# Mutations in an antibody Fv against MsrB

A tryptophan on a loop, flanked by cysteine and phenylalanine side chains, marked the site studied on bacterial peptide methionine sulfoxide reductase MsrB. All structures and outcomes below came from computational prediction, not from an assay.

Target sequence: MREPTGSYNRPSDEELKKRLTARQYDVMCNNGTEAPYSSEYWDSDAEGIYVNAVTGEPLFTSYDKFSSGCGWPSFSKPIDEASIREKNDTSHGMVRTEVRSTGGDFHLGHVFTDGPEERGGLRYCINGAAIRFIPREDIEVEGYSYLLPYLKSREREAENKK

Starting Fv: VH: EVQLVESGGGLVKPGGSLKLSCAASGFDFSKYSMSWVRQSPEKRLEWVATIDVFIQEIYYPDSVKGRFTISRDNAKNTLYLQMSSLRSDDTAIYYCTRDGRDGRGMDYWGQGTILTVSS VL: DIVVTQSPKFMSTSAGDRVSITCKARQDVRNIINWYQQKPGQSPKLLIYRASNRHTGVPDRFTGSGSGTDFTLTISSVQSEDVADYFCQQQFGATMTFGAGTKLELK

Modelled complex:
């Protein structure tokens, strides 16, 4: 699901260094991993969406966020699979699946197959430094009104499964 | 009952190498990140290695990076610490620790094994 | 490394007294501070995690508080079995660091 009028492009490296904190730049541009528990999002229950910290591309909803026991935000699926690009990562002596944004080609984190079966079996383990939270009440003022039908559908779906 | 039992400590000359082991039981070892923490003769605690299960990464402080290697064998429920280029200030009791899920700290500690680095 | 500084280094008190141990981090660590107790001849044991949550089996007289940079462990009525060294630990940064410890003794 995308903003109807735009695409999500990567700014110049000079602009990225100006806009991003050192932690954000290391994660998003240098494939770094933030320390566990250091993100404000790892244990958040707040309702809303998570967008690309650089481009604003919507990536995940709070309805797909779950507690995995770890120190990073975890999601069962993205808003739109087309916004996520997967890539093999063998950098630590084992094969992992890196997750990058399609828009701008930024590192986000990794996806694992040990997620809850009732949610599809996947766990997107995402660096909090790569995302920014938009509270549910701010969706319209932040320019994400086009997502409201989707979010309302997700809200109903979450309530019915309870 | 959760148990962590360290072994492999001893007396080593400076520049030497030693491998520590930690036998784990009473819990699903594969589900927990594990760490090594050492305590100096002055009773100072220093974290020296973590192997994470959630993103499968390994962390070290600068004091041991490049000299120490943490590893695990889930089939044997065993954590390891390979130490090389040992120095006298590596002398300590080495504890195996289980990292609690959901940021609960190091919730179980072994009894420790003693490393002495002396000429 | 995020340095954490404990005070006091040593405390001598009477049974039943209320005592407090402080831990100051050089930078904001949110609430990611843990406290450990090490009785003589024993390994450390977890007391408090995430600043204020008691680990299973820890008596109610142990209370953790604080956030950001300033944290406190309080023992509301010291018992003889509380004679120990106490350590705070930050688990917020890429490296975990411990305070230098506080030794608690009874008069």
């Amino acid at each position: 699901m995308r903003e109807p009028t735009g695409s999500y492009n990567r700014p110049s490296d000079e602009e990225l260094k100006k806009r991003l904190t050192a932690r954000q730049y290391d994660v998003m541009c240098n494939n770094g991993t933030e320390a566990p528990y250091s993100s404000e999002y790892w244990d958040s229950d707040a309702e809303g969406i998570y967008v690309n910290a650089v481009t604003g591309e919507p990536l995940f909803t709070s309805y797909d966020k779950f507690s995995s026991g770890c120190g990073w935000p975890s999601f069962s699926k993205p808003i739109d699979e087309a916004s996520i690009r997967e890539k093999n990562d063998t950098s630590h002596g084992m094969v992992r699946t890196e997750v990058r944004s399609t828009g701008g080609d930024f590192h986000l984190g990794h996806v694992f197959t040990d997620g809850p079966e009732e949610r599809g079996g996947l766990r997107y383990c995402i660096n909090g430094a790569a995302i920014r939270f938009i509270p549910r009440e701010d969706i319209e003022v932040e320019g994400y009104s086009y997502l409201l039908p989707y979010l309302k559908s997700r809200e109903r779906e979450a309530e019915n499964k309870k | 009952e959760v148990q962590l039992v360290e072994s492999g400590g001893g007396l080593v000359k400076p520049g030497g190498s030693l491998k520590l082991s930690c036998a784990a039981s009473g819990f699903d070892f594969s589900k927990y990140s594990m760490s090594w923490v050492r305590q100096s003769p002055e009773k100072r605690l220093e974290w020296v290695a973590t192997i994470d299960v959630f993103i499968q990464e390994i962390y070290y402080p600068d004091s041991v990076k490049g000299r120490f290697t943490i590893s695990r064998d889930n089939a044997k429920n065993t954590l390891y610490l390979q130490m090389s280029s040992l120095r006298s200030d590596d002398t300590a009791i080495y504890y195996c620790t289980r990292d609690g899920r959901d940021g609960r700290g190091m919730d179980y500690w072994g009894q420790g094994t003693i490393l002495t680095v002396s000429s | 490394d995020i340095v954490v500084t404990q005070s006091p280094k040593f405390m001598s008190t009477s049974a039943g007294d209320r005592v407090s141990i402080t831990c100051k981090a050089r930078q904001d660590v949110r609430n990611i501070i843990n406290w450990y107790q090490q009785k003589p001849g024993q390994s450390p044991k977890l007391l408090i995690y995430r600043a204020s949550n008691r680990h299973t089996g820890v008596p109610d007289r142990f209370t953790g508080s604080g956030s950001g940079t300033d944290f406190t462990l309080t023992i509301s009525s010291v018992q003889s079995e509380d004679v120990a060294d106490y350590f705070c630990q930050q688990q917020f940064g890429a490296t975990m660091t411990f305070g230098a410890g506080t030794k608690l003794e009874l008069k």

Numbering is sequential along each chain. Binder residues are labelled VH or VL, and all others, including that tryptophan, W72, belong to the target. Each mutant was made from the running best, initially the starting Fv.

## 1. VH F54->Y, VL R30->G, VL Q91->V

VH F54 lay against G69 and C70, and its backbone hydrogen-bonded to R123. VL R30 bonded to the backbone of Y37 and S39, while VL Q91 rested on Y37. The modeled triple mutant appeared to impair binding severely and was dropped. It had no reliable pose, so the cause could not be traced.

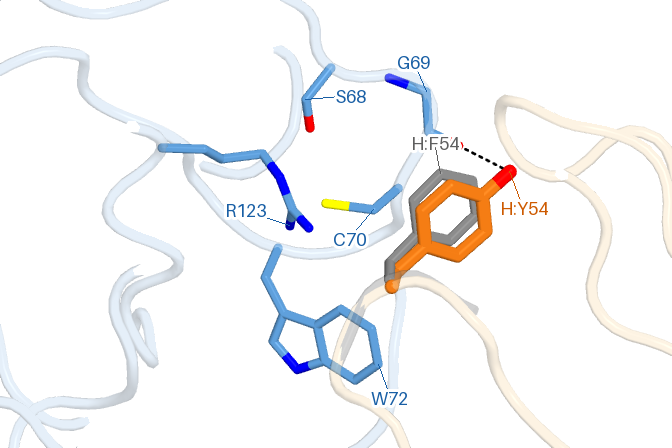
VH F54->Y near target G69, C70, W72 and R123, with the old side chain gray, the new one orange and target residues blue. Here and below, any dashes link polar atoms that lie close in one sampled model; only those that persist from model to model count as bonds in the text.

## 2. VH D102->Y, VL R30->S

VH D102 hydrogen-bonded to S67 and, backbone to backbone, to G69; VL R30 held the backbone of Y37 and S39. The predicted consequence of this pair was much worse binding, and it was discarded. No dependable pose emerged. Tyrosine may have crowded a polar contact, and serine probably lacked arginine's reach.

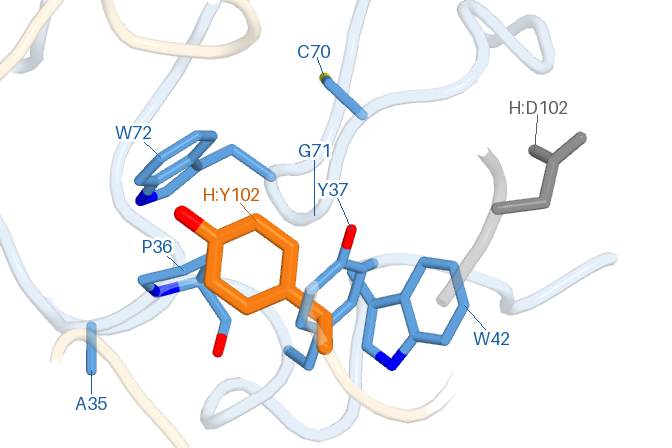
VH D102->Y laid onto the earlier design's pose, near target Y37, W42 and W72.

## 3. VH I55->M, VL R50->W

VH I55 sat among W72, F112 and C125, with a backbone hydrogen bond to R96, and VL R50 leaned on W42. Under these mutations, computed binding was far worse, and neither was kept. The new contacts were uncertain. Both replacements were hydrophobic, suggesting that nonpolar character alone did not satisfy these aromatic surfaces.

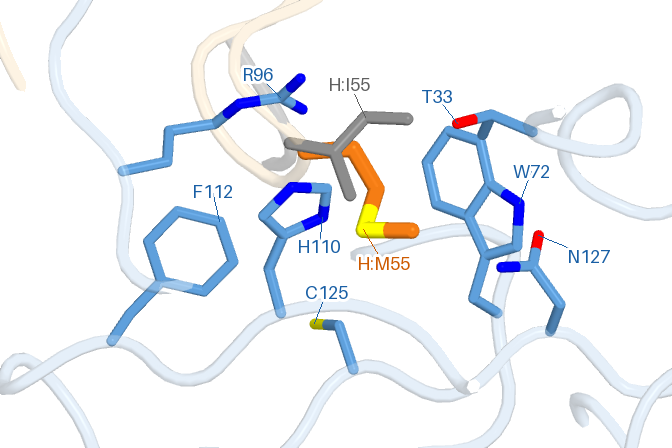
VH I55->M among target W72, R96, F112 and C125.

## 4. VH F54->Y, VL R30->G

This mutant again changed the residues contacting G69, C70 and the backbone of Y37 and S39, but retained VL Q91. Against the target, it was predicted to perform far worse than the running best, which stayed in place. Its pose was unresolved. VL Q91->V was thus unnecessary for a large loss, although the remaining two mutations could not be separated.

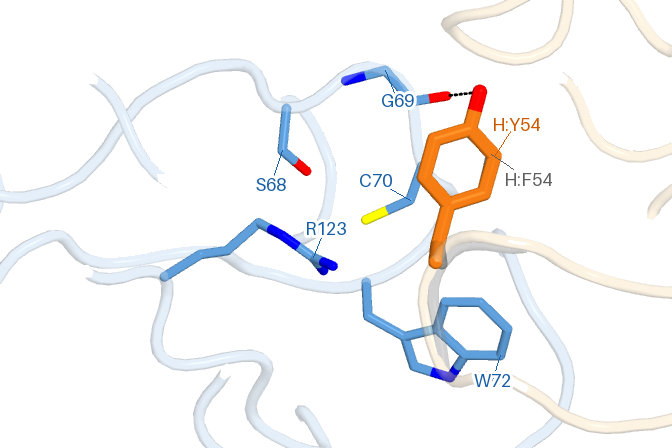
VH F54->Y beside target S68, G69, C70 and R123.

## 5. VL F92->L, VL G93->T

In CDR-L3, VL F92 covered S38 and VL G93 grazed A35. Under this pair, the modeled interface became much weaker, and the mutant was set aside. It could not be placed with confidence. Losing either the flat ring or glycine's backbone freedom may have disturbed the loop.

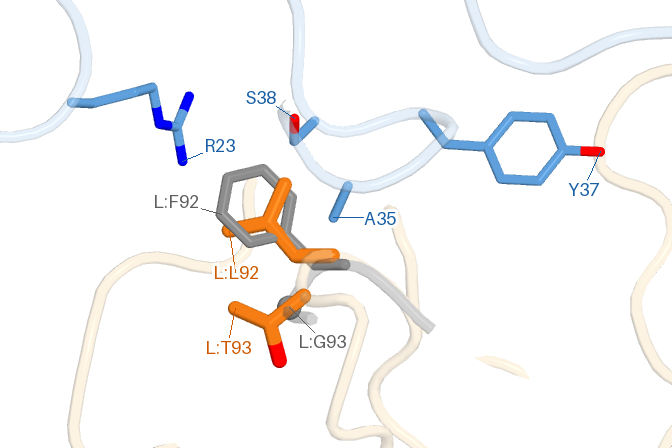
VL F92->L and VL G93->T near target R23, A35, Y37 and S38.

## 6. VH F54->L, VH I55->A, VH Q56->M

These CDR-H2 neighbors spanned a broad patch: VH F54 met G69 and C70, VH I55 met W72, F112 and C125, and VH Q56 met M94 and F112. In short, predicted binding was far worse, and the starting Fv remained the running best. No trustworthy pose was obtained. Shrinking two adjacent side chains plausibly left the patch underfilled.

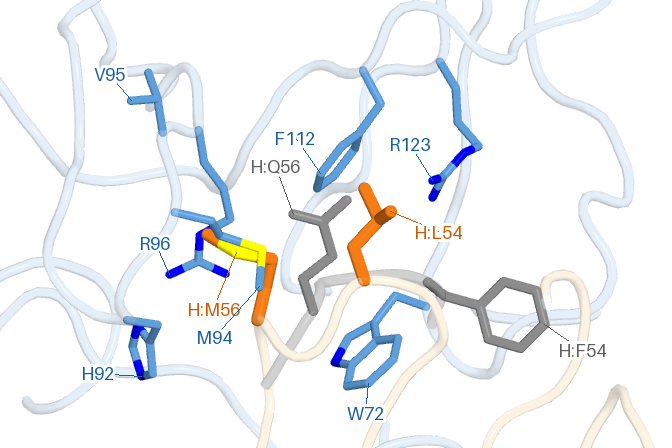
VH F54->L and VH Q56->M laid onto the earlier design's pose, near target W72, M94, F112 and R123.

## 7. VH D99->N, VL Q91->T, VL A94->W

VH D99 had no stable target contact, VL Q91 rested on Y37, and VL A94 only brushed A35. When modeled, these mutations appeared to enhance binding, and the mutant became the running best.

VL W94 spread across T33, E34, A35 and P36, whereas VL T91 skimmed P36 and Y37 and VH N99 still made no stable contact. The hydrogen bond from VL R30 to the S39 backbone shifted to S38. Packing was lost between VH D52 and W72 and between VH E57 and T33. The broad indole, covering a loop that alanine scarcely reached, was a plausible source of the gain, but it was not tested alone.

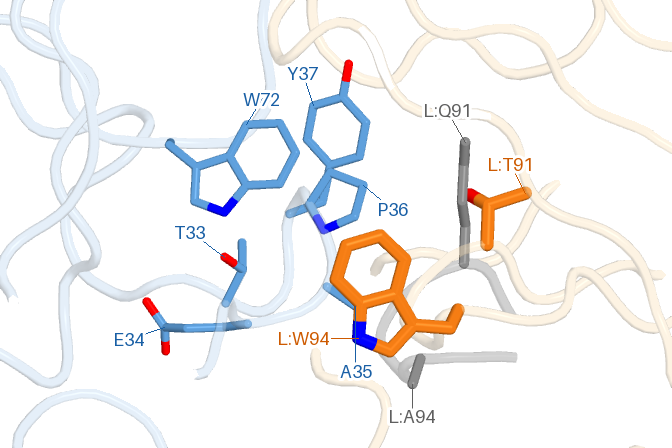
VL A94->W and VL Q91->T beside target T33 through Y37 and W72.

## 8. VH Q56->L, VL G93->F

VH Q56 lay on M94 and F112, and VL G93 had only glancing contact with A35. The computed consequence was improved binding, and both mutations were carried forward.

VH L56 contacted M94, a nonpolar partner that may have suited leucine, while VL F93 just reached R23 and A35. Elsewhere, VH I55 gained T33, VL R30 gained E40, and the VH D102 backbone bonded to Y37, as VH R101 and VH D102 released G69. The benefit may therefore have involved a wider resettling of the interface.

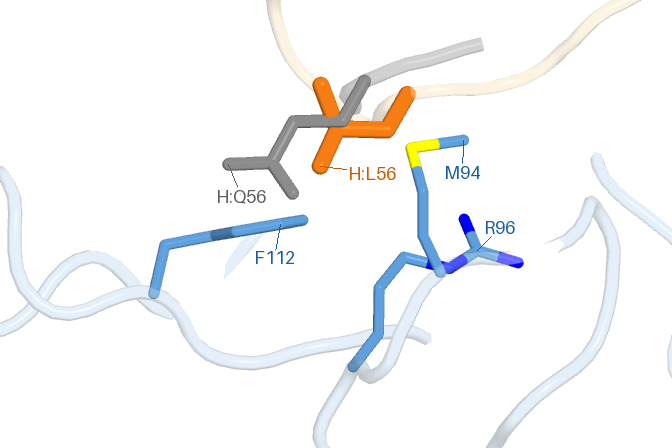
VH Q56->L beside target M94, R96 and F112.

## 9. VH F54->H, VL I32->M, VL W94->D

VH F54 covered G69 and C70, and VL I32 lightly touched Y37 and S38. VL W94 bonded to the backbone of T33 and E34 and lay over E34, A35, P36 and W72. Under these mutations, predicted binding was far worse, and none was retained. No pose was reliable, but a short carboxylate was unlikely to replace the indole's coverage and might have been repelled by E34.

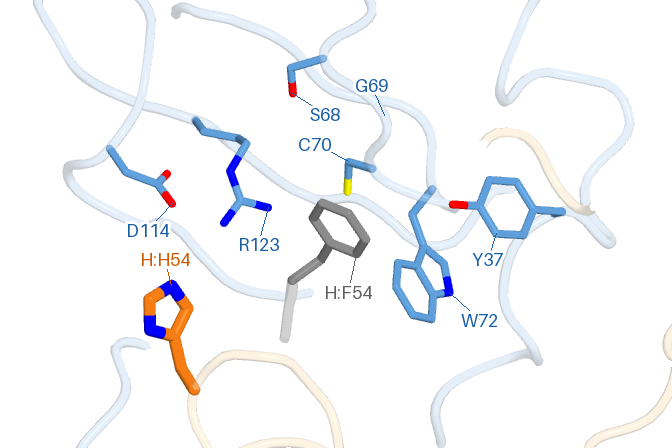
VH F54->H laid onto the earlier design's pose, near target G69, C70, W72 and R123.

## 10. VH M34->V, VH L56->S, VL F92->Y

VH M34 made no lasting target contact, and VH L56 touched M94. VL F92 lay against R23 and S38, with a backbone hydrogen bond to R23. The mutant was predicted to perform about on a par with the running best and did not replace it.

VH S56 and VL Y92 preserved those contacts and VH V34 added none, although VH I55 lost T33. A small polar side chain beside M94 and an extra ring hydroxyl near R23 both seemed tolerable.

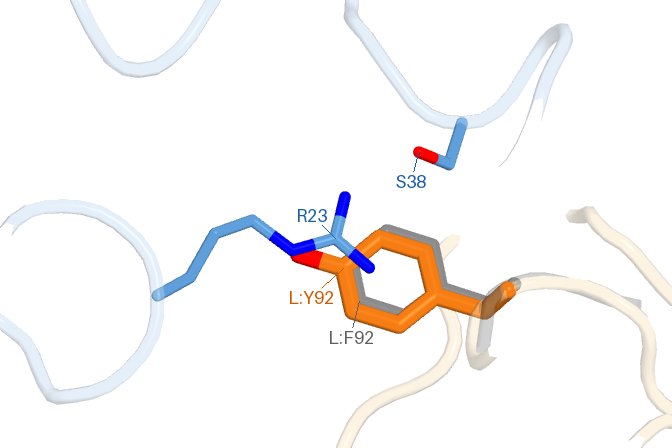
VL F92->Y beside target R23 and S38.

## 11. VH F54->Y, VL F93->G

VH F54 contacted G69, C70 and R123, while VL F93 grazed R23 and A35. Under this pair, the computed interface became weaker, and the running best stood.

VH Y54 kept its contacts and added a hydrogen bond to the G69 backbone; VL G93 brushed only A35. CDR-H3 regained S67 and G69, but VH I55 lost T33, and VH E57 lost its T33 hydrogen bond and H92 packing. That exchange may have been unfavorable. Because tyrosine was accommodated here, VL R30->G became the likelier cause of the unresolved poses in mutants 1 and 4, though the background differed.

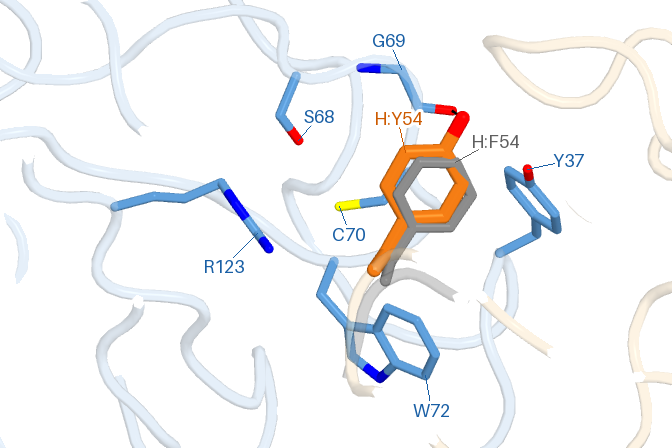
VH F54->Y near target Y37, G69, C70 and R123.

## 12. VH E57->Q, VH G103->M

VH E57 formed a salt bridge with R96, hydrogen-bonded to T33 and lay against H92. VH G103 scarcely met Y37. Summed up briefly, the prediction was far worse, and the mutant was dropped. Its placement was uncertain. Glutamine could not supply the charge for the salt bridge, and methionine may have crowded CDR-H3.

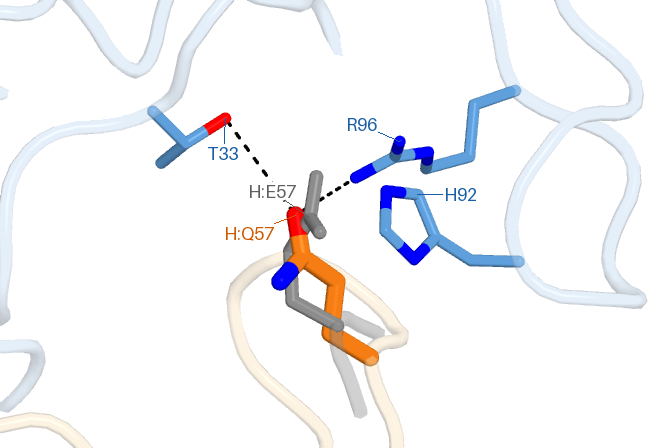
VH E57->Q beside target T33, H92 and R96.

## 13. VH D52->E, VL F93->V

In the running best, VH D52 again rested on W72, and VL F93 lightly touched R23 and A35. The modeled pair appeared to enhance binding and became the new running best. VH E52 and VL V93 had the same partners as before, so the contacts did not explain the gain.

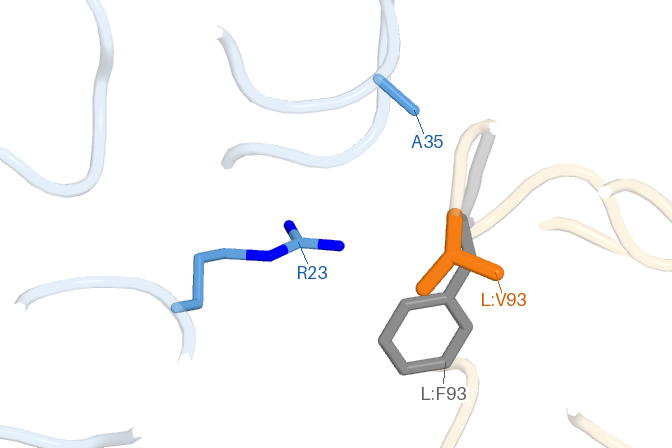
VL F93->V near target R23 and A35.

## 14. VH E52->I, VL R30->T, VL F92->W

VH E52 contacted W72, VL R30 bonded to the S38 backbone, and VL F92 lay on R23 and S38. The predicted consequence was a large loss of binding, and the mutations were not kept.

VH I52 and VL W92 retained their partners, but VL T30 made no stable contact and VL R50 lost W42. As with glycine and serine, threonine probably could not match arginine's reach, although this position was never changed alone.

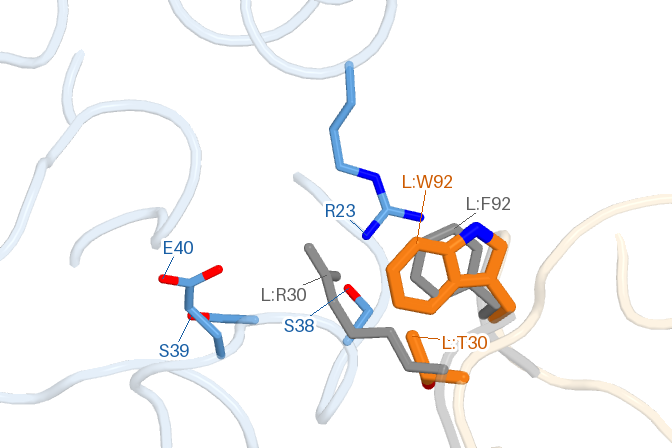
VL F92->W and VL R30->T near target R23, S38, S39 and E40.

## 15. VH L56->Y, VH Y59->Q, VL T91->F

VH L56 lay against M94, R96 and F112, VH Y59 leaned on H92, and VL T91 skimmed A35 and P36. Under these mutations, modeled binding was worse, leaving the running best unchanged.

VH Y56 and VL F91 kept the same partners, but VH Q59 no longer held H92. VH E57 gained a hydrogen bond to H92 while losing packing against R96, and VH I58 lost its backbone bond to H92. Reduced coverage of that histidine may have contributed.

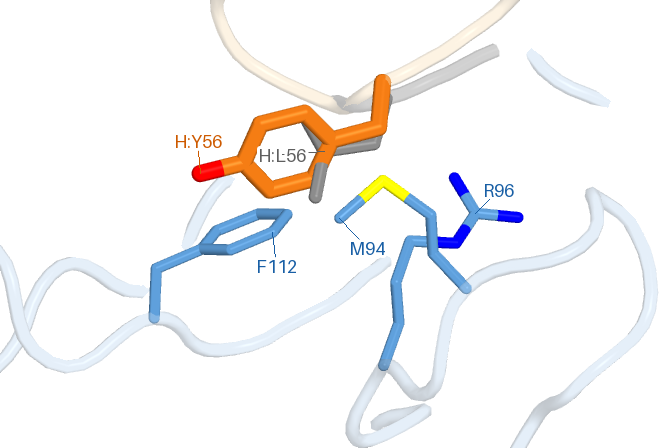
VH L56->Y beside target M94, R96 and F112.

## Final design and the preferences of the site

Mutant 13 was the best overall, with far better predicted binding than the start. It carried VH D52->E, VH Q56->L, VH D99->N, VL Q91->T, VL G93->V and VL A94->W.

Final Fv: VH: EVQLVESGGGLVKPGGSLKLSCAASGFDFSKYSMSWVRQSPEKRLEWVATIEVFILEIYYPDSVKGRFTISRDNAKNTLYLQMSSLRSDDTAIYYCTRNGRDGRGMDYWGQGTILTVSS VL: DIVVTQSPKFMSTSAGDRVSITCKARQDVRNIINWYQQKPGQSPKLLIYRASNRHTGVPDRFTGSGSGTDFTLTISSVQSEDVADYFCQQTFVWTMTFGAGTKLELK

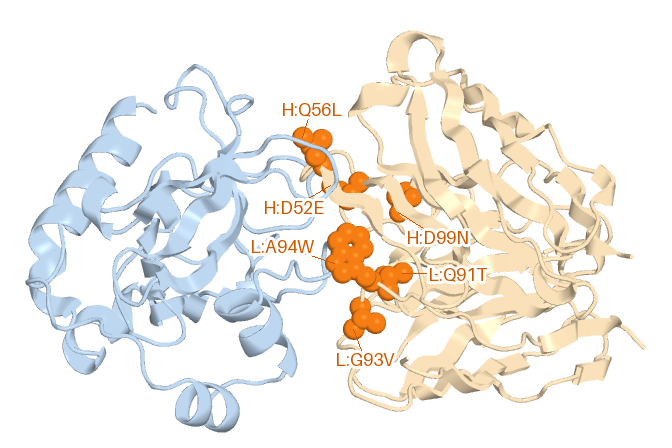
The final complex, with the target pale blue, the binder pale orange and side chains that differ from the start as orange spheres.

The final interface was confidently modeled, but mutations came in groups, so preferences at single positions remained inferences. In CDR-H2, the predictions favored an aromatic VH F54 over G69 and C70, a branched nonpolar VH I55 against W72 and F112, an acidic VH E57 opposite R96, and an aromatic VH Y59 on H92. VH E52 and VH L56 completed the patch, with the latter position tolerating serine.

In the light chain, they favored the broad ring of VL W94 across T33 to P36, the long hydrogen-bond donor VL R30 at the S38 backbone, VL R50 against W42, and phenylalanine or tyrosine at VL 92. They argued against shortening VL R30, neutralizing VH E57, trimming VH F54 and VH I55 together, or replacing VL W94 with a small acidic residue.